Scientist: How does an antibody grip a site that mixes an exposed strand, a partly hydrophobic helix and an acidic tail? Our target is an Amphi-Trp domain-containing protein from Arthrobacter.

Target sequence: MVRYSALEKASSKHPHDWGRAMASAMTKLAEAARIDGRDLEHDFFFGEELQLRIDEDNDGVMVNLTWAAPETGGAPEDSAA

Starting antibody Fv: VH: QVQLQESGPGLVKPSETLSLTCTVSGSSLSSLIIHWVRQPPGKGLEGLGVIYPGGVIVYNSALMSRVTISKDNSKSQVSLKMSSLTAADTAVYYCARGLRRGTLDVWGQGTTVTVSS VL: DIQMTQSPSSLSASLGDRVTISCSASQGISNYLNWYQQKPDGTVKLLIYYTSKLQSGVPSRFSGSGSGTDYTLTISSLQPEDIATYYCQQYYSLPLTFGGGTKLEIK

Predicted structure:
């Protein structure tokens, strides 16, 4: 089992202010998954379950977005290049 | 030429936290994939986790409760912390640059960590 | 997880010998297989990637072959500097996993 984790800081403890941090975390997770050759629909996590953890951090919060990815089923052949 | 150099305490007591640093030179850390790998005495290689250019981390699930990987791009440093050490954590610890699909083409020299009372 | 099994676990050979080291995966890995050399001083370097491609700076006496689950590292004429432990590693799926190693000694 492989778990991807992206950590972002938000400067507010009010949930309506966490959207940018969550969007940034999702974008970073998608980029790491793309680097690993994962087949994500539209390069995002449509239909995937993500785990969100929020911890206090001084005047804001730390947003930790985690994806427990399935084992990869074999990437396309590199030798075709 | 990317170069990697591990540094750490050498000797650590059980139940303490290990703190290792991988210093990167010859390229910007912000564009690199860095793996941590260890080798207990007389045993094989075990991957501990990887940190991606954007800071995303993938951990070995067997160790993820004890291991934290982080980086500071401005200092060109990747950190490994491992809590609740036991004698089984005695090993040589390496950092290595990963290519996109997990080929480790540049390795540090390794740093020996001994966990002993 | 994909388990990687190497054989033999240790090997003694004479200078000039052809040496073969085997690596077997618990499922097909489509040639996503690397070989690493670890010298006695602990230094590790990549020898071969994608089953058979030689890393820059690696002597041509090293070669790799295989497919499916079965892969081989060959040293065509053993040299003194080849004293090392050799590891295979799959990168077909995460997590990345290594073989147990083959320790090579010179008689």
């Amino acid at each position: 089992m492989v778990r991807y984790s992206a950590l972002e800081k938000a400067s507010s403890k009010h949930p309506h202010d966490w959207g940018r941090a969550m969007a940034s975390a999702m974008t970073k997770l998608a980029e790491a998954a793309r680097i690993d050759g994962r087949d994500l629909e539209h390069d995002f996590f449509f239909g995937e379950e993500l785990q969100l953890r929020i911890d206090e951090d001084n005047d804001g919060v730390m947003v930790n977005l985690t994806w427990a990815a399935p084992e990869t089923g074999g990437a396309p052949e590199d030798s075709a290049a | 030429q990317v170069q990697l150099q591990e540094s750490g305490p050498g000797l650590v007591k059980p139940s303490e936290t290990l703190s290792l640093t991988c210093t990167v030179s010859g390229s910007s850390l912000s564009s690199l994939i860095i793996h941590w790998v260890r080798q207990p005495p007389g045993k094989g290689l075990e991957g501990l986790g990887v940190i991606y250019p954007g800071g995303v981390i993938v951990y070995n699930s067997a160790l993820m409760s004890r291991v934290t990987i982080s980086k500071d791009n401005s200092k060109s440093q990747v950190s490994l912390k491992m809590s609740s050490l036991t004698a089984a954590d005695t090993a040589v610890y390496y950092c290595a640059r990963g290519l996109r699909r997990g080929t480790l083409d540049v390795w540090g020299q390794g740093t020996t960590v001994t966990v002993s009372s | 997880d994909i388990q990687m099994t190497q054989s033999p676990s240790s090997l003694s050979a004479s200078l000039g010998d052809r040496v073969t080291i085997s690596c077997s995966a618990s499922q097909g890995i489509s040639n996503y297989l690397n070989w690493y050399q670890q010298k006695p001083d602990g230094t590790v370097k990549l020898l071969i990637y994608y089953t058979s491609k030689l890393q820059s700076g690696v002597p041509s006496r090293f070669s790799g072959s295989g497919s499916g689950t079965d892969y081989t590292l060959t040293i065509s004429s053993l040299q003194p500097e080849d004293i090392a432990t050799y590891y295979c590693q799959q990168y077909y799926s995460l997590p990345l996993t290594f073989g147990g190693g083959t320790k090579l000694e010179i008689k």

Colleague: It has to suit backbone hydrogen bonding, nonpolar packing and charge together. Every structure and outcome here is computed, and none is measured. Numbering runs sequentially along each chain. Antibody residues are called heavy or light, and the rest are the target's. The parent is the best design so far.

Scientist: What about heavy V58I, heavy R100I and light Y32L together? Heavy V58 rests on V2 and Y4, heavy R100 grazes R34 and I35, and light Y32 hydrogen-bonds to the A75 backbone.

Colleague: That variant ranks worse, with no reliable binding mode. Leucine cannot make tyrosine's hydrogen bond, but any of the three could be responsible.

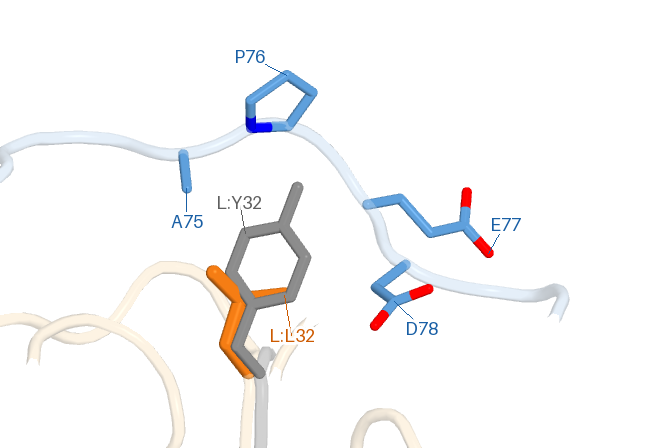
Light Y32L near A75 to D78, with the old side chain gray, the new one orange and target residues blue. Here and below, any dashes link polar atoms that lie close in one sampled model; the discussion ignores those that don't recur across predictions.

Scientist: And light Y50S, in CDR-L2? The tyrosine only brushes E77.

Colleague: The ranking is about level. Serine makes no lasting contact, so the ring probably contributes little.

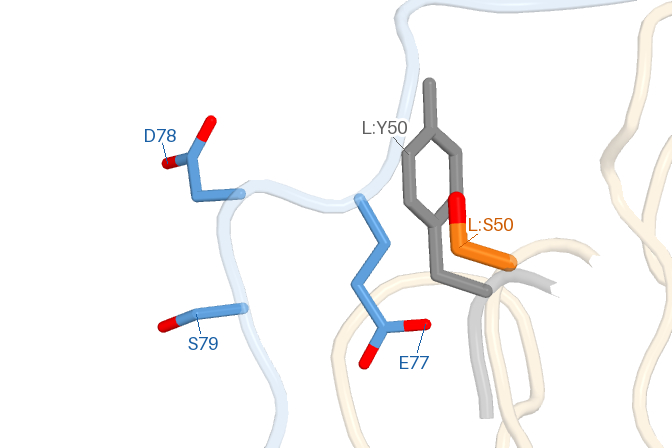
Light Y50S near E77, D78 and S79.

Scientist: Take heavy Y52K, heavy V56T and light Y92D. Heavy Y52 lies against A32, I35 and D36, hydrogen-bonding to D36. Heavy V56 nestles among Y4, A6, K28, L29 and A32, and light Y92 covers G73 and G74.

Colleague: Predicted affinity falls, and the complex becomes uncertain. Putting polar groups against a largely nonpolar patch may be costly, though the mutations cannot be separated.

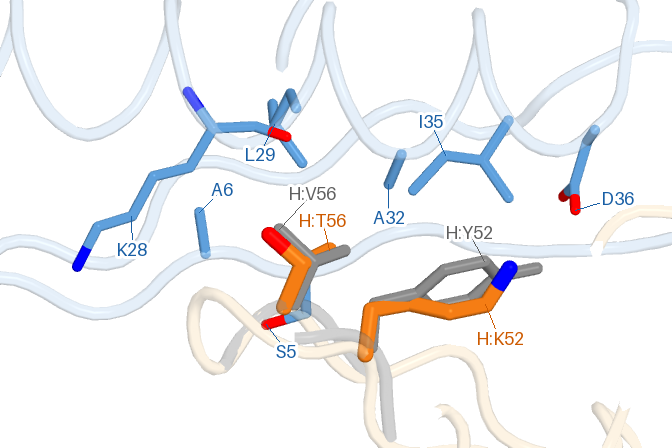
Heavy Y52K and V56T overlaid on the parent's pose, near A6, L29, A32 and D36.

Scientist: What if light Y92, over those two glycines, changes alone, as Y92N?

Colleague: The variant is essentially tied with the parent. Asparagine skims T72 through A75, while heavy L99 reaches S79. An aromatic ring seems optional here.

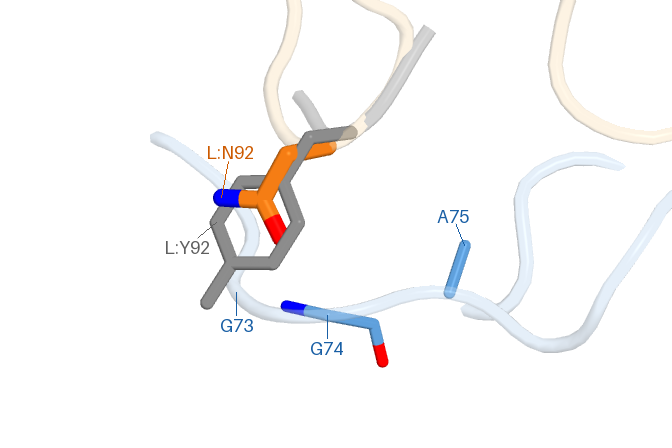
Light Y92N beside G73, G74 and A75.

Scientist: Consider heavy V58P, heavy R101V and light Y50F. Heavy V58 sits on V2 and Y4, heavy R101 grazes A75 and D78, and light Y50 brushes E77.

Colleague: It is inferior by the score and has no dependable placement. Proline might distort the segment beside the target strand, and valine removes a positive charge near acidic residues, but neither is isolated.

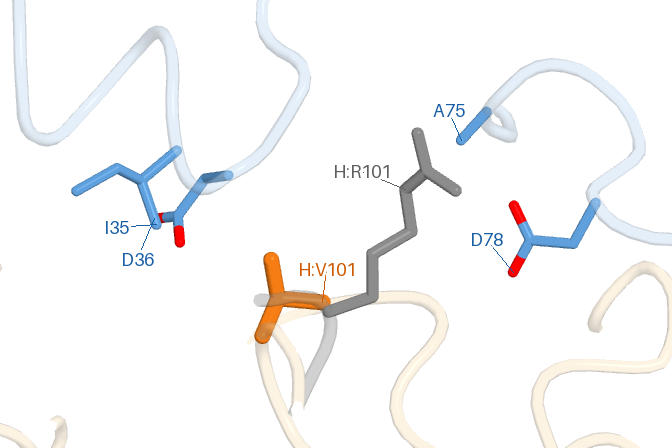
Heavy R101V overlaid on the parent's pose, near I35, D36, A75 and D78.

Scientist: How about heavy Y52L alone, where tyrosine meets A32, I35 and D36?

Colleague: It is a poorer predicted binder, with no well-defined complex. Hydrophobicity is apparently not enough: tyrosine offers both a flat ring for the helix and a hydroxyl for D36.

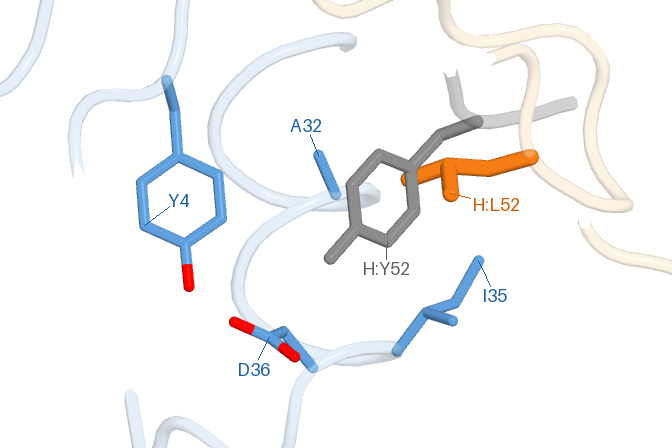
Heavy Y52L near Y4, A32, I35 and D36.

Scientist: Heavy Y59 has only a glancing contact with R3. What does Y59W do?

Colleague: Predicted affinity holds steady. Tryptophan leans on S5 and pairs its backbone with R3, while heavy S61 pairs with M1. The extra contacts bring no clear benefit.

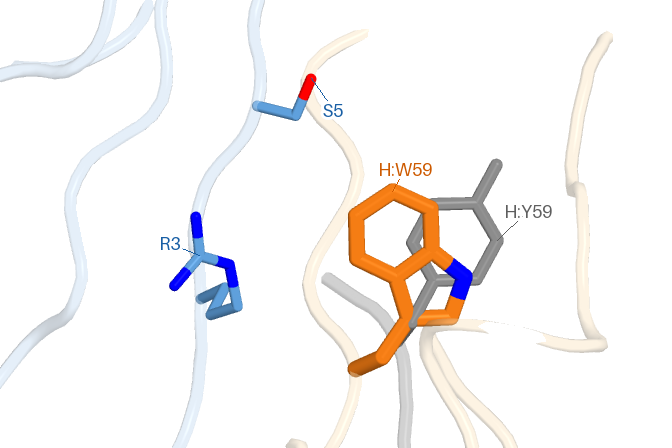
Heavy Y59W beside R3 and S5.

Scientist: And heavy R101K, where the CDR-H3 arginine grazes A75 and D78?

Colleague: That is computed to be neutral. Lysine loosely approaches D36, A75 and E77, and keeping the charge may suffice.

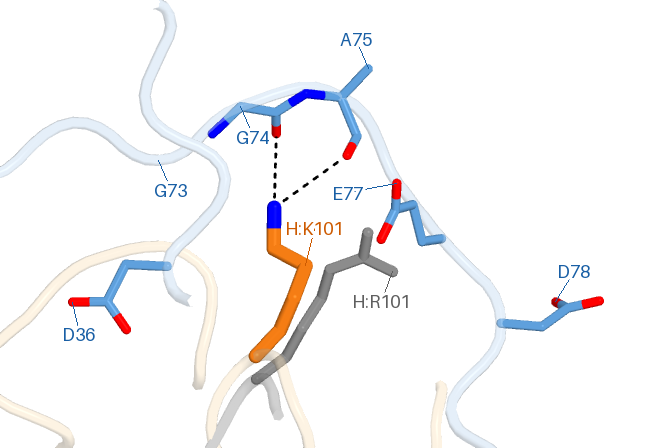
Heavy R101K near D36, A75, E77 and D78.

Scientist: What about heavy L99G? The leucine has no consistent partner.

Colleague: It ranks about the same. Glycine brushes A80, heavy R101 engages G74 and A75, and heavy S61 pairs with M1, without evident gain.

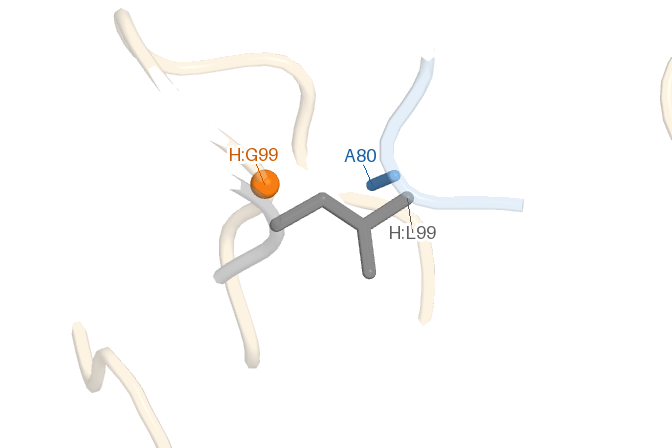
Heavy L99G near A80.

Scientist: Light L94, in CDR-L3, lies against V2 and D36. How does L94R fare?

Colleague: Predicted affinity rises, and this becomes the parent. Arginine still touches V2 and adds a salt bridge to D36, probably suiting a spot that is both nonpolar and acidic. Heavy R101 also contacts E77 and hydrogen-bonds to the G37 and A75 backbones.

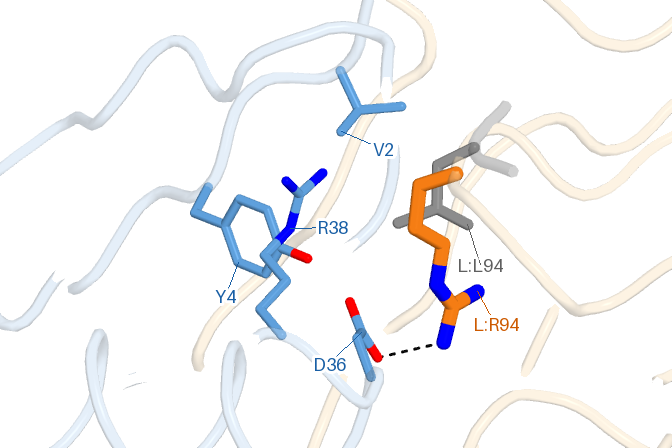
Light L94R among V2, Y4, D36 and R38.

Scientist: On that parent, try heavy Y52G, heavy V56S and light R94Y. The heavy pair contact the helix, and light R94 bridges to D36.

Colleague: The variant ranks far worse, and its docking is unresolved. It removes a ring, a nonpolar plug and a salt bridge at once, so their shares are unknown.

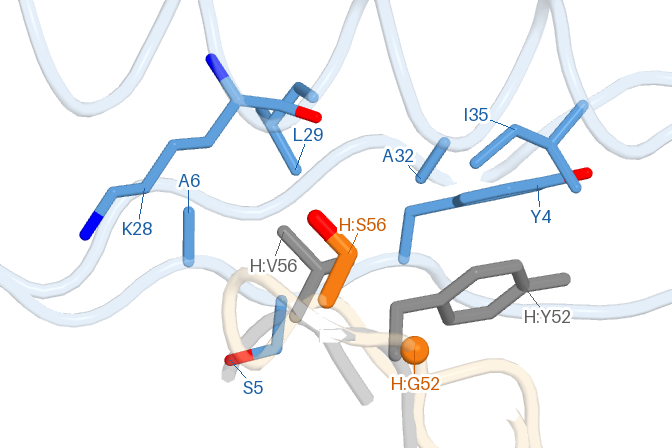
Heavy V56S and Y52G overlaid on the parent's pose, near Y4, L29, A32 and I35.

Scientist: What of heavy G54D, V56S and I57L, all in CDR-H2? Heavy G54 hydrogen-bonds through its backbone to K28, heavy V56 sits between strand and helix, and heavy I57 pairs backbones with S5.

Colleague: This is computed to be strongly unfavorable, with no trustworthy arrangement. All three variants with a polar residue at heavy 56 lose ground, suggesting a nonpolar preference, although each carries other mutations.

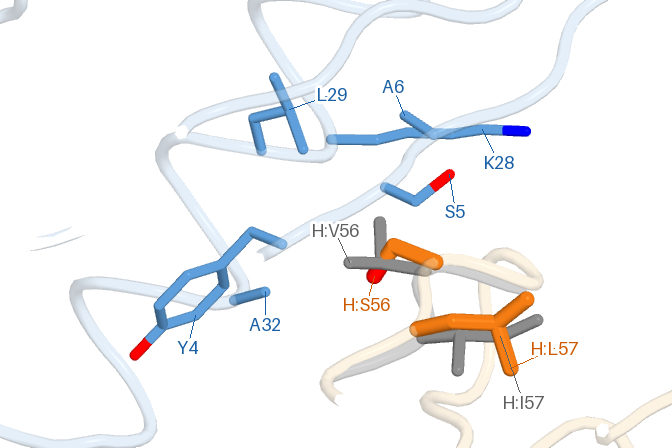
Heavy V56S and I57L overlaid on the parent's pose, near Y4, S5, A6 and L29.

Scientist: Suppose we combine heavy I57V, heavy L99M and light R94K. Heavy I57 pairs with S5, heavy L99 has no regular contact, and light R94 meets V2 and D36.

Colleague: That is superior by the score, and all three carry forward. Valine keeps the pairing, lysine keeps both contacts, and methionine finds no steady partner. Heavy P53 gains I35, while hydrogen bonds from heavy G54, Y59 and S61 disappear. These contacts do not explain the gain or single out a mutation.

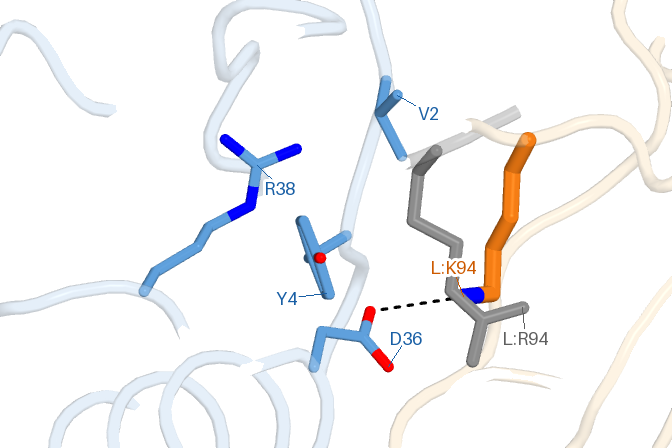
Light R94K among V2, Y4, D36 and R38.

Scientist: Heavy V57 bonds to S5 through its backbone. What happens with V57S?

Colleague: Predicted affinity falls sharply. The S5 bond survives and heavy G54, Y59 and S61 form hydrogen bonds again, but the antibody shifts. Heavy Y52 and R101 lose their packing against D36, and heavy P53 leaves I35. Beta-branched valine and isoleucine favor extended backbones, so they may hold this segment in place better than serine.

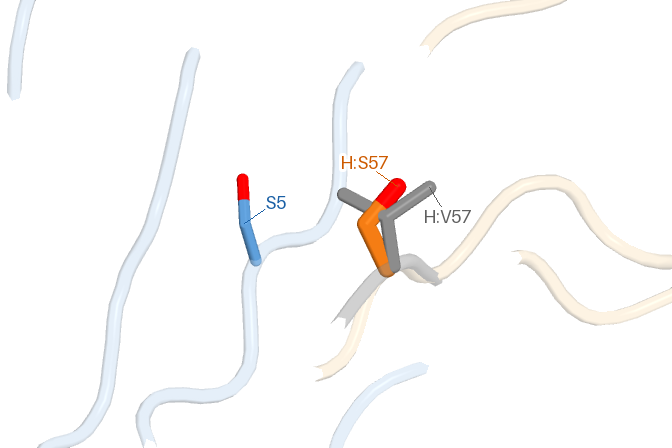
Heavy V57S beside S5.

Scientist: Heavy R100 now rests against D78 and A80. And R100G?

Colleague: It is a better predicted binder and becomes the parent. Glycine only skims I35, and light Y92 loses G73, so contacts offer no explanation. Less bulk or more backbone freedom may let CDR-H3 settle.

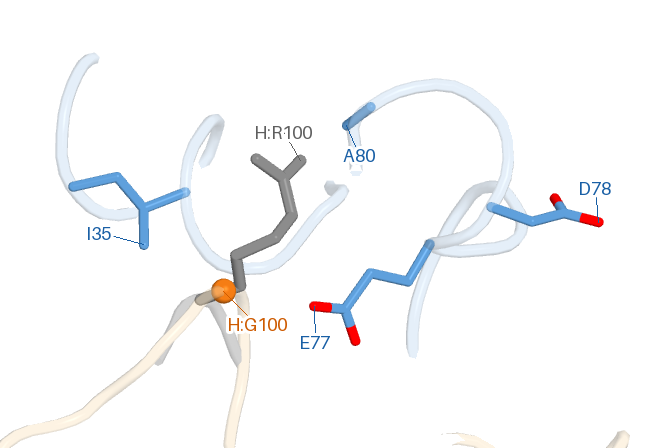
Heavy R100G near I35, E77, D78 and A80.

Scientist: What about heavy T103I, where threonine makes no stable contact?

Colleague: The ranking hardly moves. Isoleucine also stays off the target, and heavy R101 loses a hydrogen bond to the D36 backbone at no apparent cost.

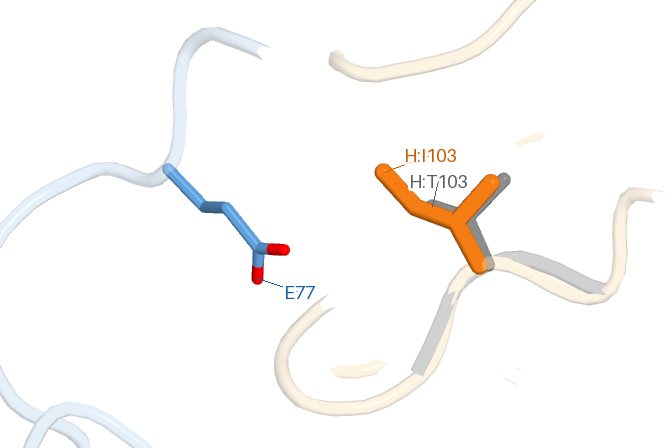
Heavy T103I shown with E77.

Scientist: Light Y50 lies against D78 in this parent. How does Y50S do here?

Colleague: It is computed to be neutral. Serine just reaches E77 and D78, so the ring again seems dispensable. The parent stays.

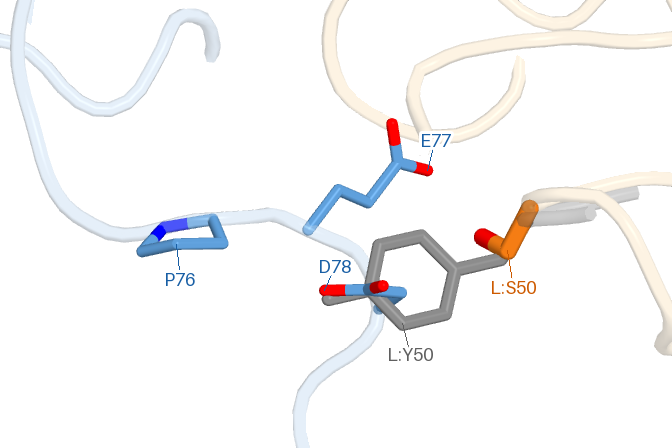
Light Y50S near P76, E77 and D78.

Scientist: Which design is best overall?

Colleague: The one carrying heavy I57V, L99M and R100G with light L94K. It ranks far better than the start, and its interface is confidently predicted.

Final sequence: VH: QVQLQESGPGLVKPSETLSLTCTVSGSSLSSLIIHWVRQPPGKGLEGLGVIYPGGVVVYNSALMSRVTISKDNSKSQVSLKMSSLTAADTAVYYCARGMGRGTLDVWGQGTTVTVSS VL: DIQMTQSPSSLSASLGDRVTISCSASQGISNYLNWYQQKPDGTVKLLIYYTSKLQSGVPSRFSGSGSGTDYTLTISSLQPEDIATYYCQQYYSKPLTFGGGTKLEIK

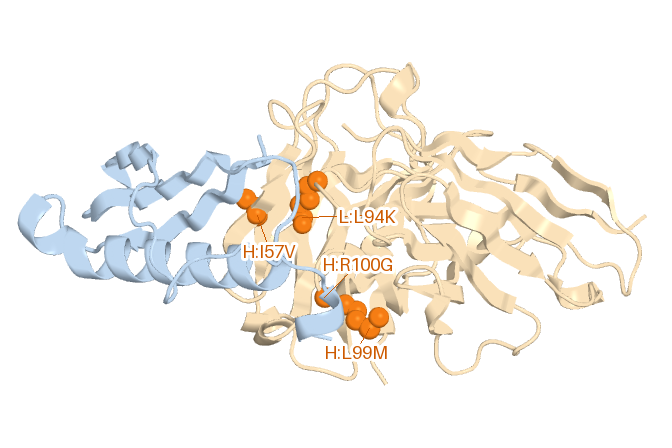
The final complex, with the target pale blue, the antibody pale orange and side chains that differ from the start as orange spheres.

Scientist: So what does this target want from a binder?

Colleague: The predictions favor a CDR-H2 spanning strand and helix. That means tyrosine at heavy 52 for A32, I35 and D36, and a beta-branched nonpolar residue at heavy 57, whose backbone pairs with S5. The valines at heavy 56 and 58 look worth keeping for their nonpolar packing, though that evidence comes only from combined mutations. Light 94 favors a long, positive side chain that touches V2 and bridges to D36. Heavy 100 favors glycine over arginine, and heavy 101 accepts arginine or lysine.

Light 50 and 92, facing the tail, tolerate smaller polar residues, and extra contacts alone do not ensure a better ranking. The predictions argue against leucine at heavy 52, serine at heavy 57 and, less certainly, polar groups at heavy 56 or proline at heavy 58.